# Changing a minibinder against a GNAT family N-acetyltransferase

The target is a GNAT family N-acetyltransferase from Lactobacillaceae.

Target sequence: MNLTWYVKQFTGLTTTQLHDIYQLRAKTFVKEQSRSYQDPDDTDLTARHVFAYDHGRLVAYARIYEHAGIVSFGRITTDSDYRGTGLGKQLMNHVMAILKVHYRDATIEIDAQTQVRKFYEKFGLIAEGQPYTDLGAEVIKMHAPAKKLVLA

Starting binder sequence: MDENLTDEEVVAKGARKMKKLAKKYSKEDVDMMKYRLVMLVGDSKDPRVQRIGKKLLKAFEDAD

Predicted complex (target, then binder):
């Protein structure tokens, strides 16, 4: 699998790239997970977008963003036809590498659904506190200093 | 990678190139170049690529 990886701020996205990103996110989060929420939000305007194409097809996406001095990432998704190929781990390794290099002095914090907690632990994120309900999902906060993150 | 150069020669050449790029490009752009090197080292199964890449990353840190 020979992918082309991009890292762009919002203003650096082509209109086609933005279209492809929202299409993939809508397929994953709205259609497949049956969530009723507005997936595009204002965080997209300031986020660093990480994504990959396979011969013109967008197949992996994540965003990295900063709020109040805390760096987070989210909207982690891969094309369903690429499930079981290791693409999700590869995407996370790209995110981890960017966090370790560009955000090296930051604390990383995310809200993870509890069913995917074990996945994030592989990259050095540590759960903190108790699970709680957010918008109908059980989530837990996870964090790490960027310097403590690892590629898996 | 140039098979006719020693590890030290390859590292020195790469470090000079990165220093020139740092004068020309923003810190953000240089960080993205460093990220690409991290991924190259992590994805490679070639011991020379891993060894050279790690030395280059260390040299870049020491230059900051």
């Amino acid at each position: 699998m020979n992918l082309t990886w991009y890292v762009k701020q919002f203003t650096g996205l082509t209109t086609t790239q933005l279209h492809d990103i929202y299409q993939l996110r809508a397929k994953t989060f709205v259609k497949e997970q049956s969530r009723s929420y507005q997936d595009p939000d204002d965080t997209d305007l300031t986020a660093r977008h990480v994504f990959a194409y396979d011969h013109g097809r967008l197949v992996a996406y994540a965003r990295i963003y900063e709020h109040a001095g805390i760096v987070s990432f989210g909207r982690i998704t891969t094309d369903s036809d690429y499930r079981g190929t290791g693409l999700g781990k590869q995407l996370m390794n790209h995110v981890m590498a960017i966090l370790k290099v560009h955000y090296r002095d930051a604390t990383i914090e995310i809200d993870a659904q509890t069913q995917v907690r074990k996945f994030y632990e592989k990259f050095g994120l540590i759960a903190e506190g108790q699970p709680y309900t957010d918008l109908g999902a059980e989530v837990i906060k996870m964090h790490a200093p960027a310097k403590k993150l690892v590629l898996a | 990678m140039d098979e006719n150069l020693t590890d030290e020669e390859v590292v020195a050449k790469g470090a000079r190139k990165m220093k020139k790029l740092a004068k020309k490009y923003s810190k953000e752009d240089v960080d993205m170049m460093k990220y690409r090197l991290v991924m190259l080292v992590g994805d490679s199964k070639d011991p020379r690529v891993q060894r050279i890449g790690k030395k280059l990353l260390k040299a870049f840190e020491d230059a900051d």

All structures and binding outcomes described here were predicted by computer, not measured.

## 1. Positions 42 and 61

The first mutant changed the binder's glycine 42 to valine in helix 2 and glutamate 61 to alanine in helix 3. Neither original residue touched the target steadily.

Predicted binding was improved, and this mutant became the reference. Val42 met the target's Leu151 and Ala61 its Lys100, while the binder's Asp43 gained a hydrogen bond to target Gln90. The added nonpolar contact may have outweighed lost hydrogen bonds to target Gln9 and Trp5.

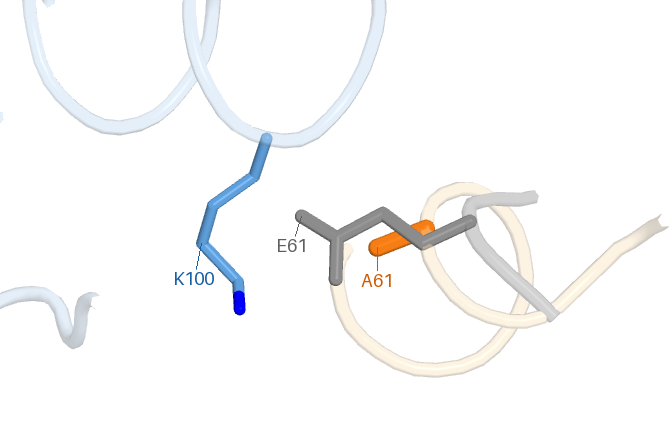
Glutamate 61 to alanine near target Lys100, with the old binder overlaid on the new pose (old side chain gray, new orange, target residues blue). These views use one predicted model apiece and draw its polar contacts as dashes; some don't hold up in repeat predictions, and the text doesn't count them.

## 2. Positions 28 and 35

In helix 2, glutamate 28 went to arginine and tyrosine 35 to phenylalanine. Glu28 had formed a salt bridge with target Arg48. Tyr35 had nestled among target Val7, His94, Ala97 and Ile98, hydrogen bonding to His94.

The pair was expected to reduce affinity sharply. Arg28 put positive charge beside Arg48, and Phe35 kept the packing but lacked the hydrogen-bonding hydroxyl. Either could have been responsible.

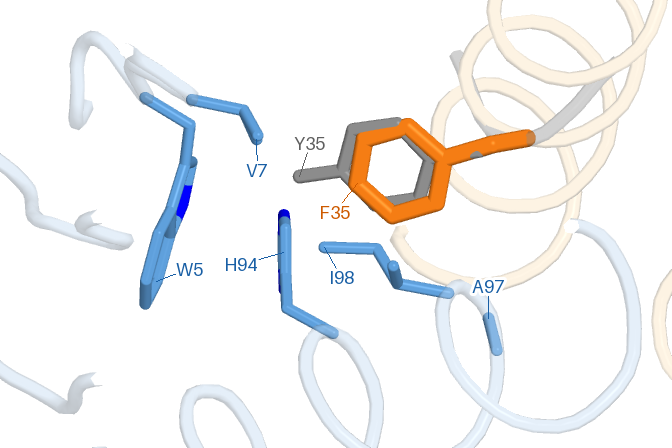
Tyrosine 35 to phenylalanine, with target Trp5, Val7, His94, Ala97 and Ile98.

## 3. Positions 28, 35, 39 and 57

This mutant changed glutamate 28 to serine, tyrosine 35 to alanine, methionine 39 to glutamate and leucine 57 to isoleucine. Like the first two, the others were interface residues: Met39 had lain against target Asn93, His94 and Ala97, and Leu57, in helix 3, against Ala97, Lys100 and Leu151.

Predicted binding was greatly reduced, and no reliable binding arrangement emerged. Removing a salt bridge and an aromatic ring while charging a nonpolar position probably left too little to hold the helices in place.

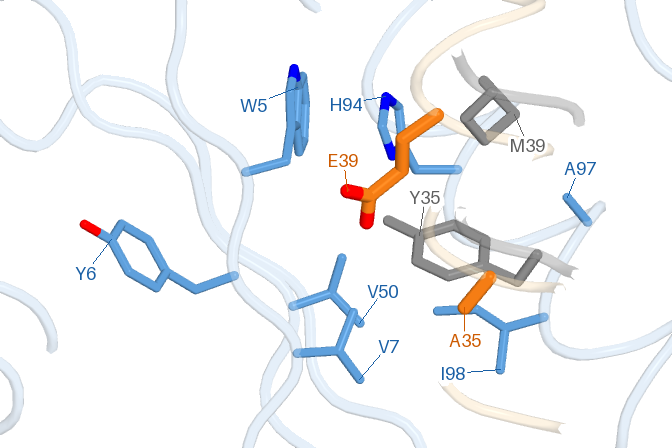
Tyrosine 35 to alanine and methionine 39 to glutamate, overlaid on the earlier design's pose near target Val7, His94, Ala97 and Ile98.

## 4. Positions 31 and 63

Aspartate 31 went to serine and alanine 63 to lysine. Asp31, in helix 2, had touched target Val101 and His102, with a hydrogen bond to His102 and a salt bridge to Arg104. Ala63, in the binder's tail, had only grazed Arg104.

Expected affinity fell steeply. Ser31 kept the hydrogen bond but reached neither Val101 nor Arg104, so it may have been too short. Lys63 found no lasting partner.

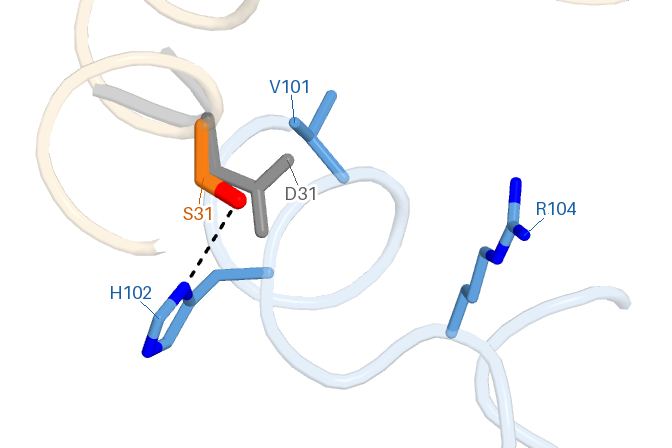
Aspartate 31 to serine, with target Val101, His102 and Arg104.

## 5. Positions 16 and 61

The changes were arginine 16 to glutamate and alanine 61 to lysine. Arg16, in helix 1, had no regular target contact, whereas Ala61 had rested against target Lys100.

Predicted binding was reduced. Neither new residue engaged the target, and the binder's Lys54 and Leu57 lost contact with target Leu151 and Ala97, respectively. A lysine facing Lys100 plausibly loosened helix 3.

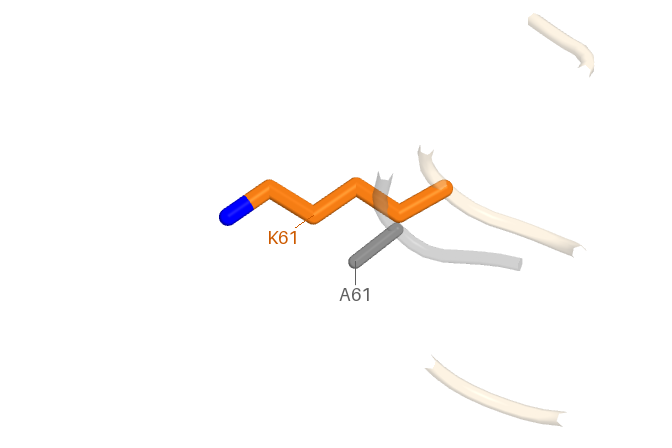
Alanine 61 to lysine, with the old binder overlaid on the new pose and no target residue near enough to draw.

## 6. Positions 27, 31, 34 and 63

This mutant combined lysine 27 to glutamate, aspartate 31 to leucine, lysine 34 to tyrosine and alanine 63 to serine. Both helix 2 lysines had sat near target Arg104, Asp31's salt-bridge partner, and Lys34 had also touched Val101.

A large loss of affinity was predicted, even with those like charges removed. Tyr34 still touched Val101, and Ser63's backbone bonded to Arg104. Leu31 kept the packing but could not hydrogen bond to His102 or pair with Arg104, a possible cause.

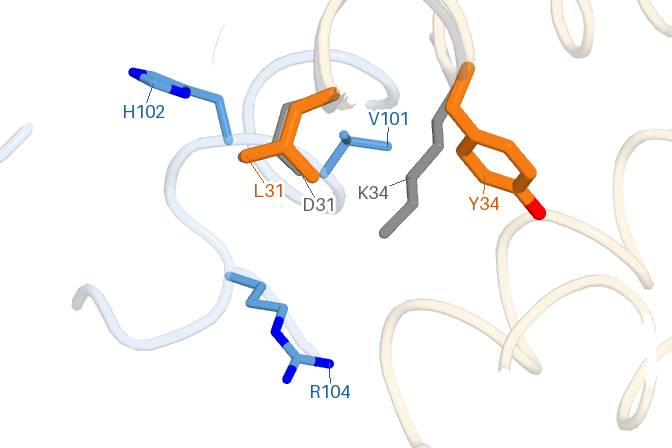
Aspartate 31 to leucine and lysine 34 to tyrosine, with target Val101, His102 and Arg104.

## 7. Positions 54 and 63

Lysine 54 went to isoleucine and alanine 63 to tryptophan. Lys54, in helix 3, had leaned on target Leu151, and Ala63 had skimmed Arg104.

Predicted binding dropped markedly. Neither replacement held a contact, and the binder's Asp43 lost its hydrogen bonds to target Gln90 and His94. Branched isoleucine perhaps lacked lysine's reach.

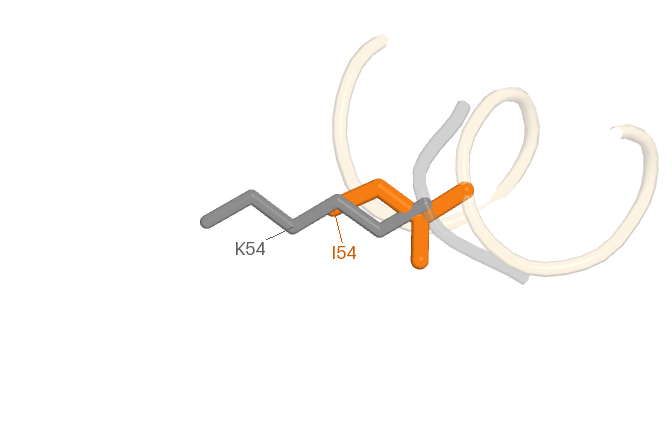
Lysine 54 to isoleucine, with the old binder overlaid on the new pose and no target residue within drawing range.

## 8. Positions 31, 34, 35 and 60

Here aspartate 31 went to leucine, lysine 34 to leucine, tyrosine 35 to threonine and phenylalanine 60 to glutamine. The first three had covered the target from His94 to Arg104, while Phe60, in helix 3, had brushed Val101 and Arg104.

These changes were expected to reduce affinity greatly. Leu34 kept Val101 and Gln60's backbone bonded to Arg104, but Leu31 retained only packing against His102. Thr35 hardly reached the target, suggesting it was too small to replace the ring.

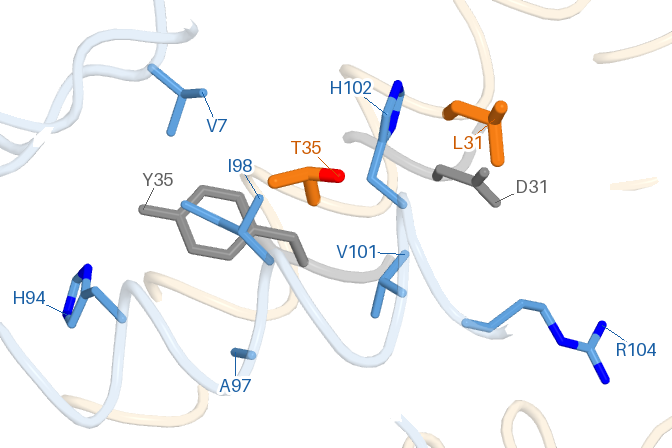
Tyrosine 35 to threonine and aspartate 31 to leucine, with target residues including His94, Ile98 and His102.

## 9. Positions 28, 31, 36 and 61

The mutant carried glutamate 28 to aspartate, aspartate 31 to leucine, arginine 36 to lysine and alanine 61 to leucine. Glu28 and Asp31 had paired with target Arg48 and Arg104, Arg36 had grazed Trp5 and Val7, and Ala61 had touched Lys100.

Predicted binding was much reduced, and the binder shifted. Asp28 moved to target Val7, Lys8 and Gln9, Leu31 to Arg48 and His102, and Leu61 to Arg104, while Lys36 stayed peripheral. Losing the polar contacts at 28 and 31 may have let helix 2 slide.

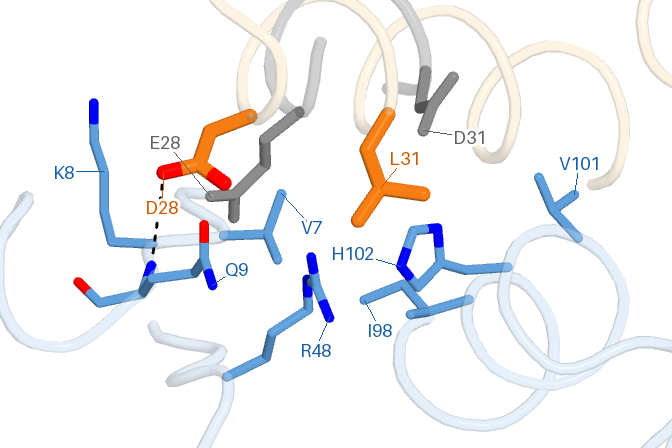
Aspartate 31 to leucine and glutamate 28 to aspartate near target Gln9, Arg48 and His102, with the old binder overlaid on the new pose.

## 10. Positions 31, 32, 39 and 54

Aspartate 31 went to tyrosine, methionine 32 to isoleucine, methionine 39 to alanine and lysine 54 to arginine. Asp31 and Met32 had touched target His102, Met39 the patch around His94, and Lys54 Leu151.

Affinity was expected to fall substantially. Tyr31 reached target Ile98 but made no bond to His102, and Arg54 bonded to the backbone of Ala152. Ile32 and Ala39 largely withdrew, so the methionines' length may have mattered.

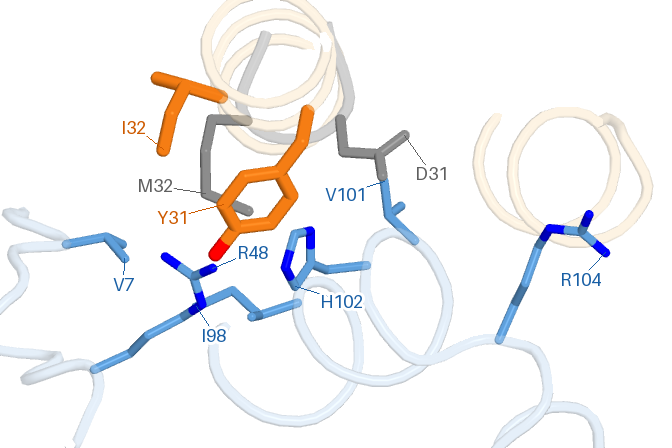
Aspartate 31 to tyrosine and methionine 32 to isoleucine, with target residues including Ile98, Val101 and His102.

## 11. Positions 34 and 63

Lysine 34 went to glutamine and alanine 63 to threonine. Lys34 had touched target Val101, and both residues had been near Arg104.

Predicted binding was essentially unchanged, so the reference stayed. Gln34 and the backbone of Thr63 hydrogen bonded to Arg104, but the contact between position 34 and Val101 disappeared. Gains and losses may have balanced.

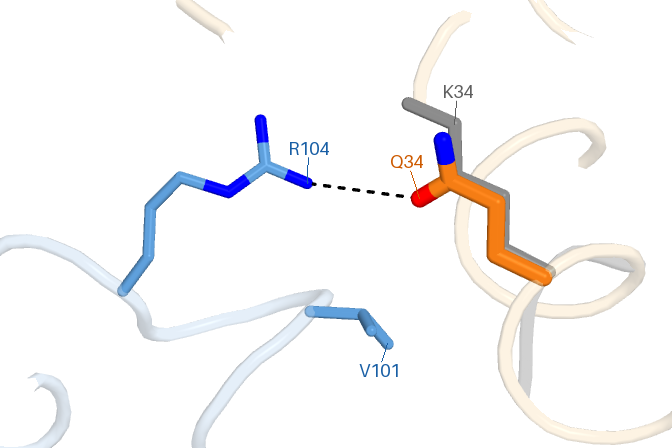
Lysine 34 to glutamine, with target Val101 and Arg104.

## 12. Positions 31 and 35

This mutant changed aspartate 31 to phenylalanine and tyrosine 35 to phenylalanine. The originals had hydrogen bonded to target His102 and His94, respectively.

Expected affinity was far lower, with no dependable placement of the binder. Phenylalanine could make neither bond, which suggests that nonpolar bulk alone did not suit these histidines.

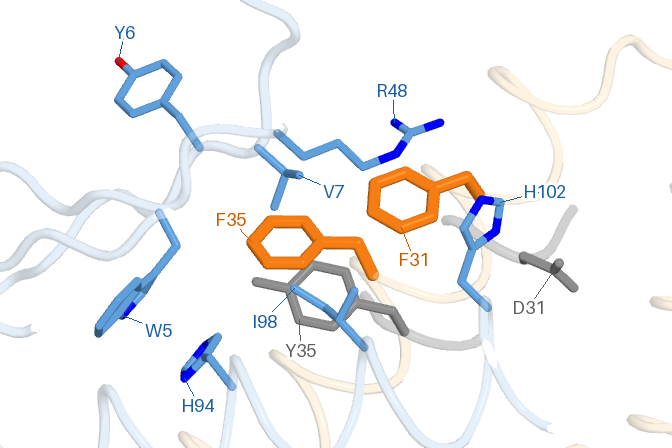
Tyrosine 35 and aspartate 31 each changed to phenylalanine, with target residues including His94, Ile98 and His102.

## 13. Positions 31 and 57

Aspartate 31 went to tyrosine and leucine 57 to isoleucine. Asp31 had bonded to target His102 and Arg104, and Leu57 had contacted Ala97, Lys100 and Leu151.

The prediction was a severe reduction in binding. Ile57 kept the same partners, while Tyr31 touched Val101 and His102 without either polar interaction. That made position 31 the likelier cause, though it was not changed alone.

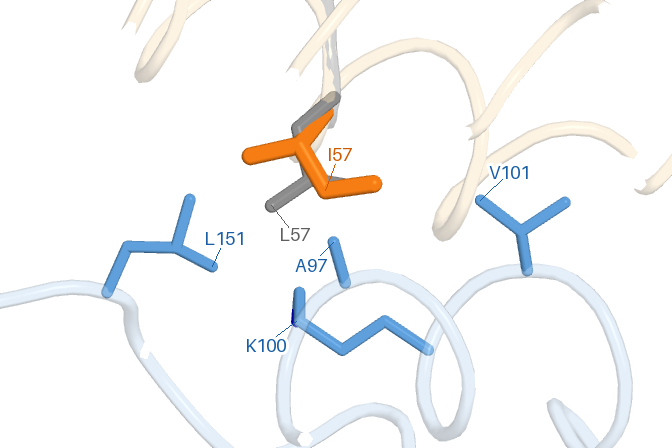
Leucine 57 to isoleucine, with target Ala97, Lys100, Val101 and Leu151.

## 14. Positions 36 and 39

The changes were arginine 36 to tyrosine and methionine 39 to glutamine. Arg36 had lightly touched target Trp5 and Val7, and Met39 had covered Asn93, His94 and Ala97.

Predicted binding was strongly reduced, and the binder's position became uncertain. Polar glutamine may have suited the Ala97 patch poorly, or the new ring may have crowded Trp5.

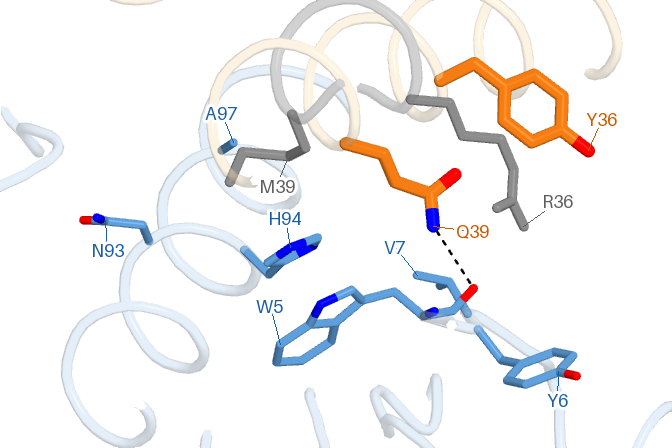
Methionine 39 to glutamine and arginine 36 to tyrosine, with target residues including Trp5, His94 and Ala97.

## 15. Positions 28, 34, 42 and 60

Glutamate 28 went to aspartate, lysine 34 to glutamate, valine 42 to leucine and phenylalanine 60 to asparagine. Glu28 had paired with target Arg48, Lys34 and Phe60 had bordered Val101 and Arg104, and Val42 had touched Leu151.

The combination was expected to reduce affinity considerably, although Asp28 kept its salt bridge and Glu34 gained one with Arg104. Leu42 switched to target Asn93, Asn60 made no stable contact, and the binder's Asp43 left target Gln90. Disturbed packing possibly outweighed the better charge pairing.

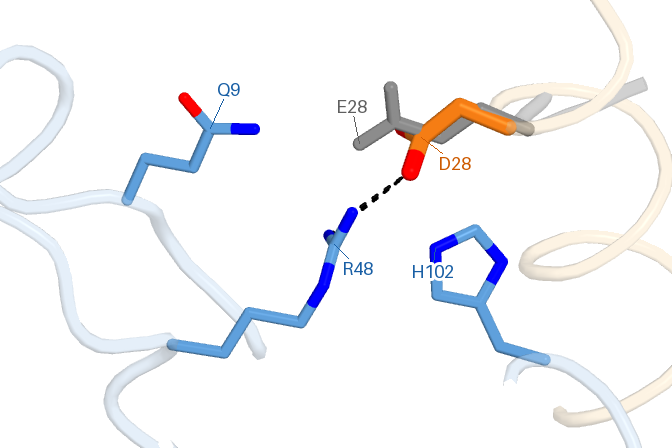
Glutamate 28 to aspartate, with target Gln9, Arg48 and His102.

## 16. Positions 34, 39, 54 and 60

This mutant had lysine 34 to tryptophan, methionine 39 to valine, lysine 54 to methionine and phenylalanine 60 to glutamine. Lys34 and Phe60 had adjoined target Val101, Met39 had spanned Asn93, His94 and Ala97, and Lys54 had met Leu151.

Predicted binding declined. Trp34 kept Val101, but Val39 reached only His94, and neither Met54 nor Gln60 held the target. The binder's Leu57 and Ala61 also lost contacts, suggesting a looser helix 3.

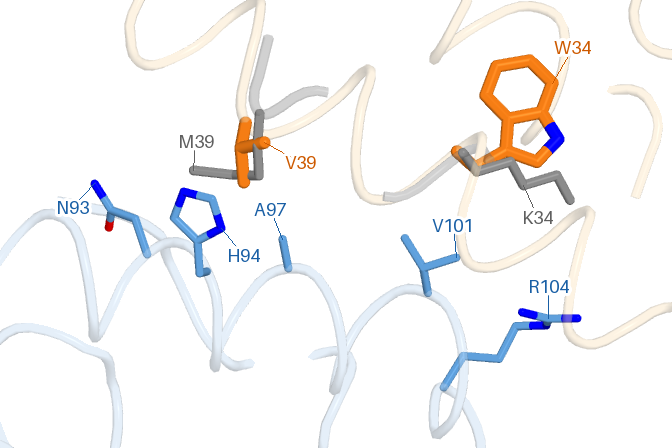
Methionine 39 to valine and lysine 34 to tryptophan, with target Asn93, His94, Ala97, Val101 and Arg104.

## 17. Positions 15, 31, 40 and 43

The changes were alanine 15 to methionine, aspartate 31 to asparagine, leucine 40 to alanine and aspartate 43 to glutamate. Ala15, in helix 1, and Leu40, in helix 2, had no consistent target contacts. Asp31 had engaged target Val101, His102 and Arg104, and Asp43 had hydrogen bonded to Gln90 and His94.

This mutant was expected to enhance affinity and became the reference. Asn31 gave up the salt bridge but, unlike earlier replacements, kept both the Val101 contact and the His102 hydrogen bond. Glu43 retained its partners, and Met15 and Ala40 stayed off the interface. The contacts did not explain the gain, and no single change could be credited.

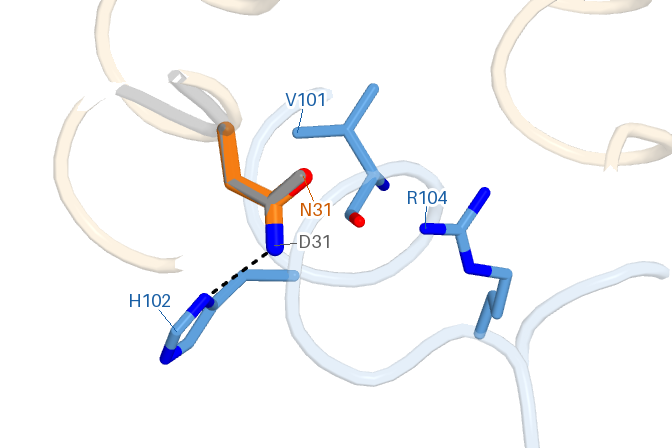
Aspartate 31 to asparagine, with target Val101, His102 and Arg104.

## 18. Positions 42 and 57

Valine 42 went to glutamine and leucine 57 to phenylalanine. Both had touched target Leu151, and Leu57 had also met Ala97 and Lys100.

Predicted binding suffered heavily. Gln42 kept Leu151 and bonded to the target backbone at Ala152, but Phe57 had no steady partner, and the binder's Lys54 and Ala61 lost theirs. The ring was probably too bulky for helix 3 to sit close.

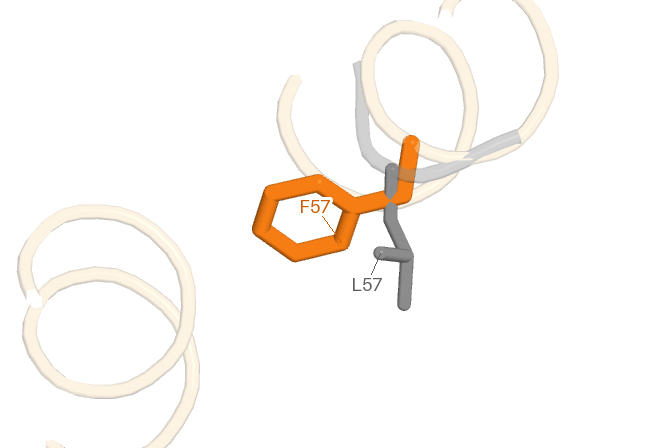
Leucine 57 to phenylalanine, with the old binder overlaid on the new pose and no target residue close enough to show.

## What the predictions favor for this target

Mutant 17 was the best design, with a confidently modelled interface and far better predicted binding than the start. It carried Val42 and Ala61 from mutant 1, plus Met15, Asn31, Ala40 and Glu43.

Final binder sequence: MDENLTDEEVVAKGMRKMKKLAKKYSKEDVNMMKYRLVMAVVESKDPRVQRIGKKLLKAFADAD

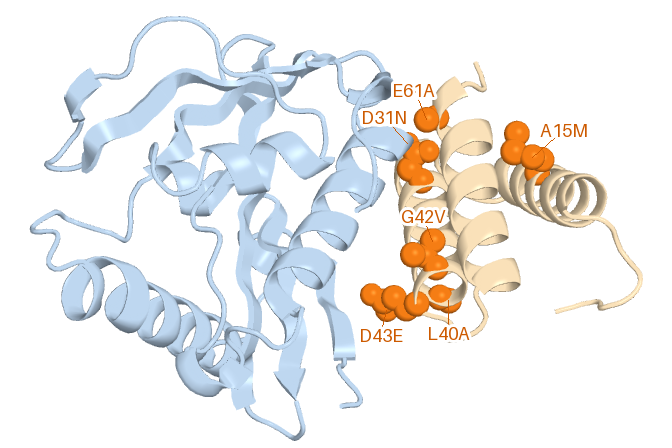
The final complex, with the target pale blue, the binder pale orange and side chains differing from the start as orange spheres.

Because changes always came in groups, these preferences are inferences. On binder helix 2, the predictions favored glutamate at 28 for target Arg48 and tyrosine at 35 to pack against Val7 and Ile98 while bonding to His94. Position 31 suited asparagine or aspartate, which touched Val101 and bonded to His102; the salt bridge to Arg104 appeared dispensable. Methionines at 32 and 39 supplied long nonpolar side chains, valine at 42 met Leu151, and an acid at 43 bonded to Gln90 and His94.

On helix 3, the predictions favored Lys54 and Leu57 against target Leu151, Phe60 beside Val101, and a small alanine at 61 against Lys100.

They argued against positive charge at 28 or 61, serine, leucine or aromatics at 31, replacing Tyr35, short or polar residues at 39, and a ring at 57. New bonds to target Arg104 never came with better predicted binding, so preserving the packing and the histidine hydrogen bonds looked more valuable.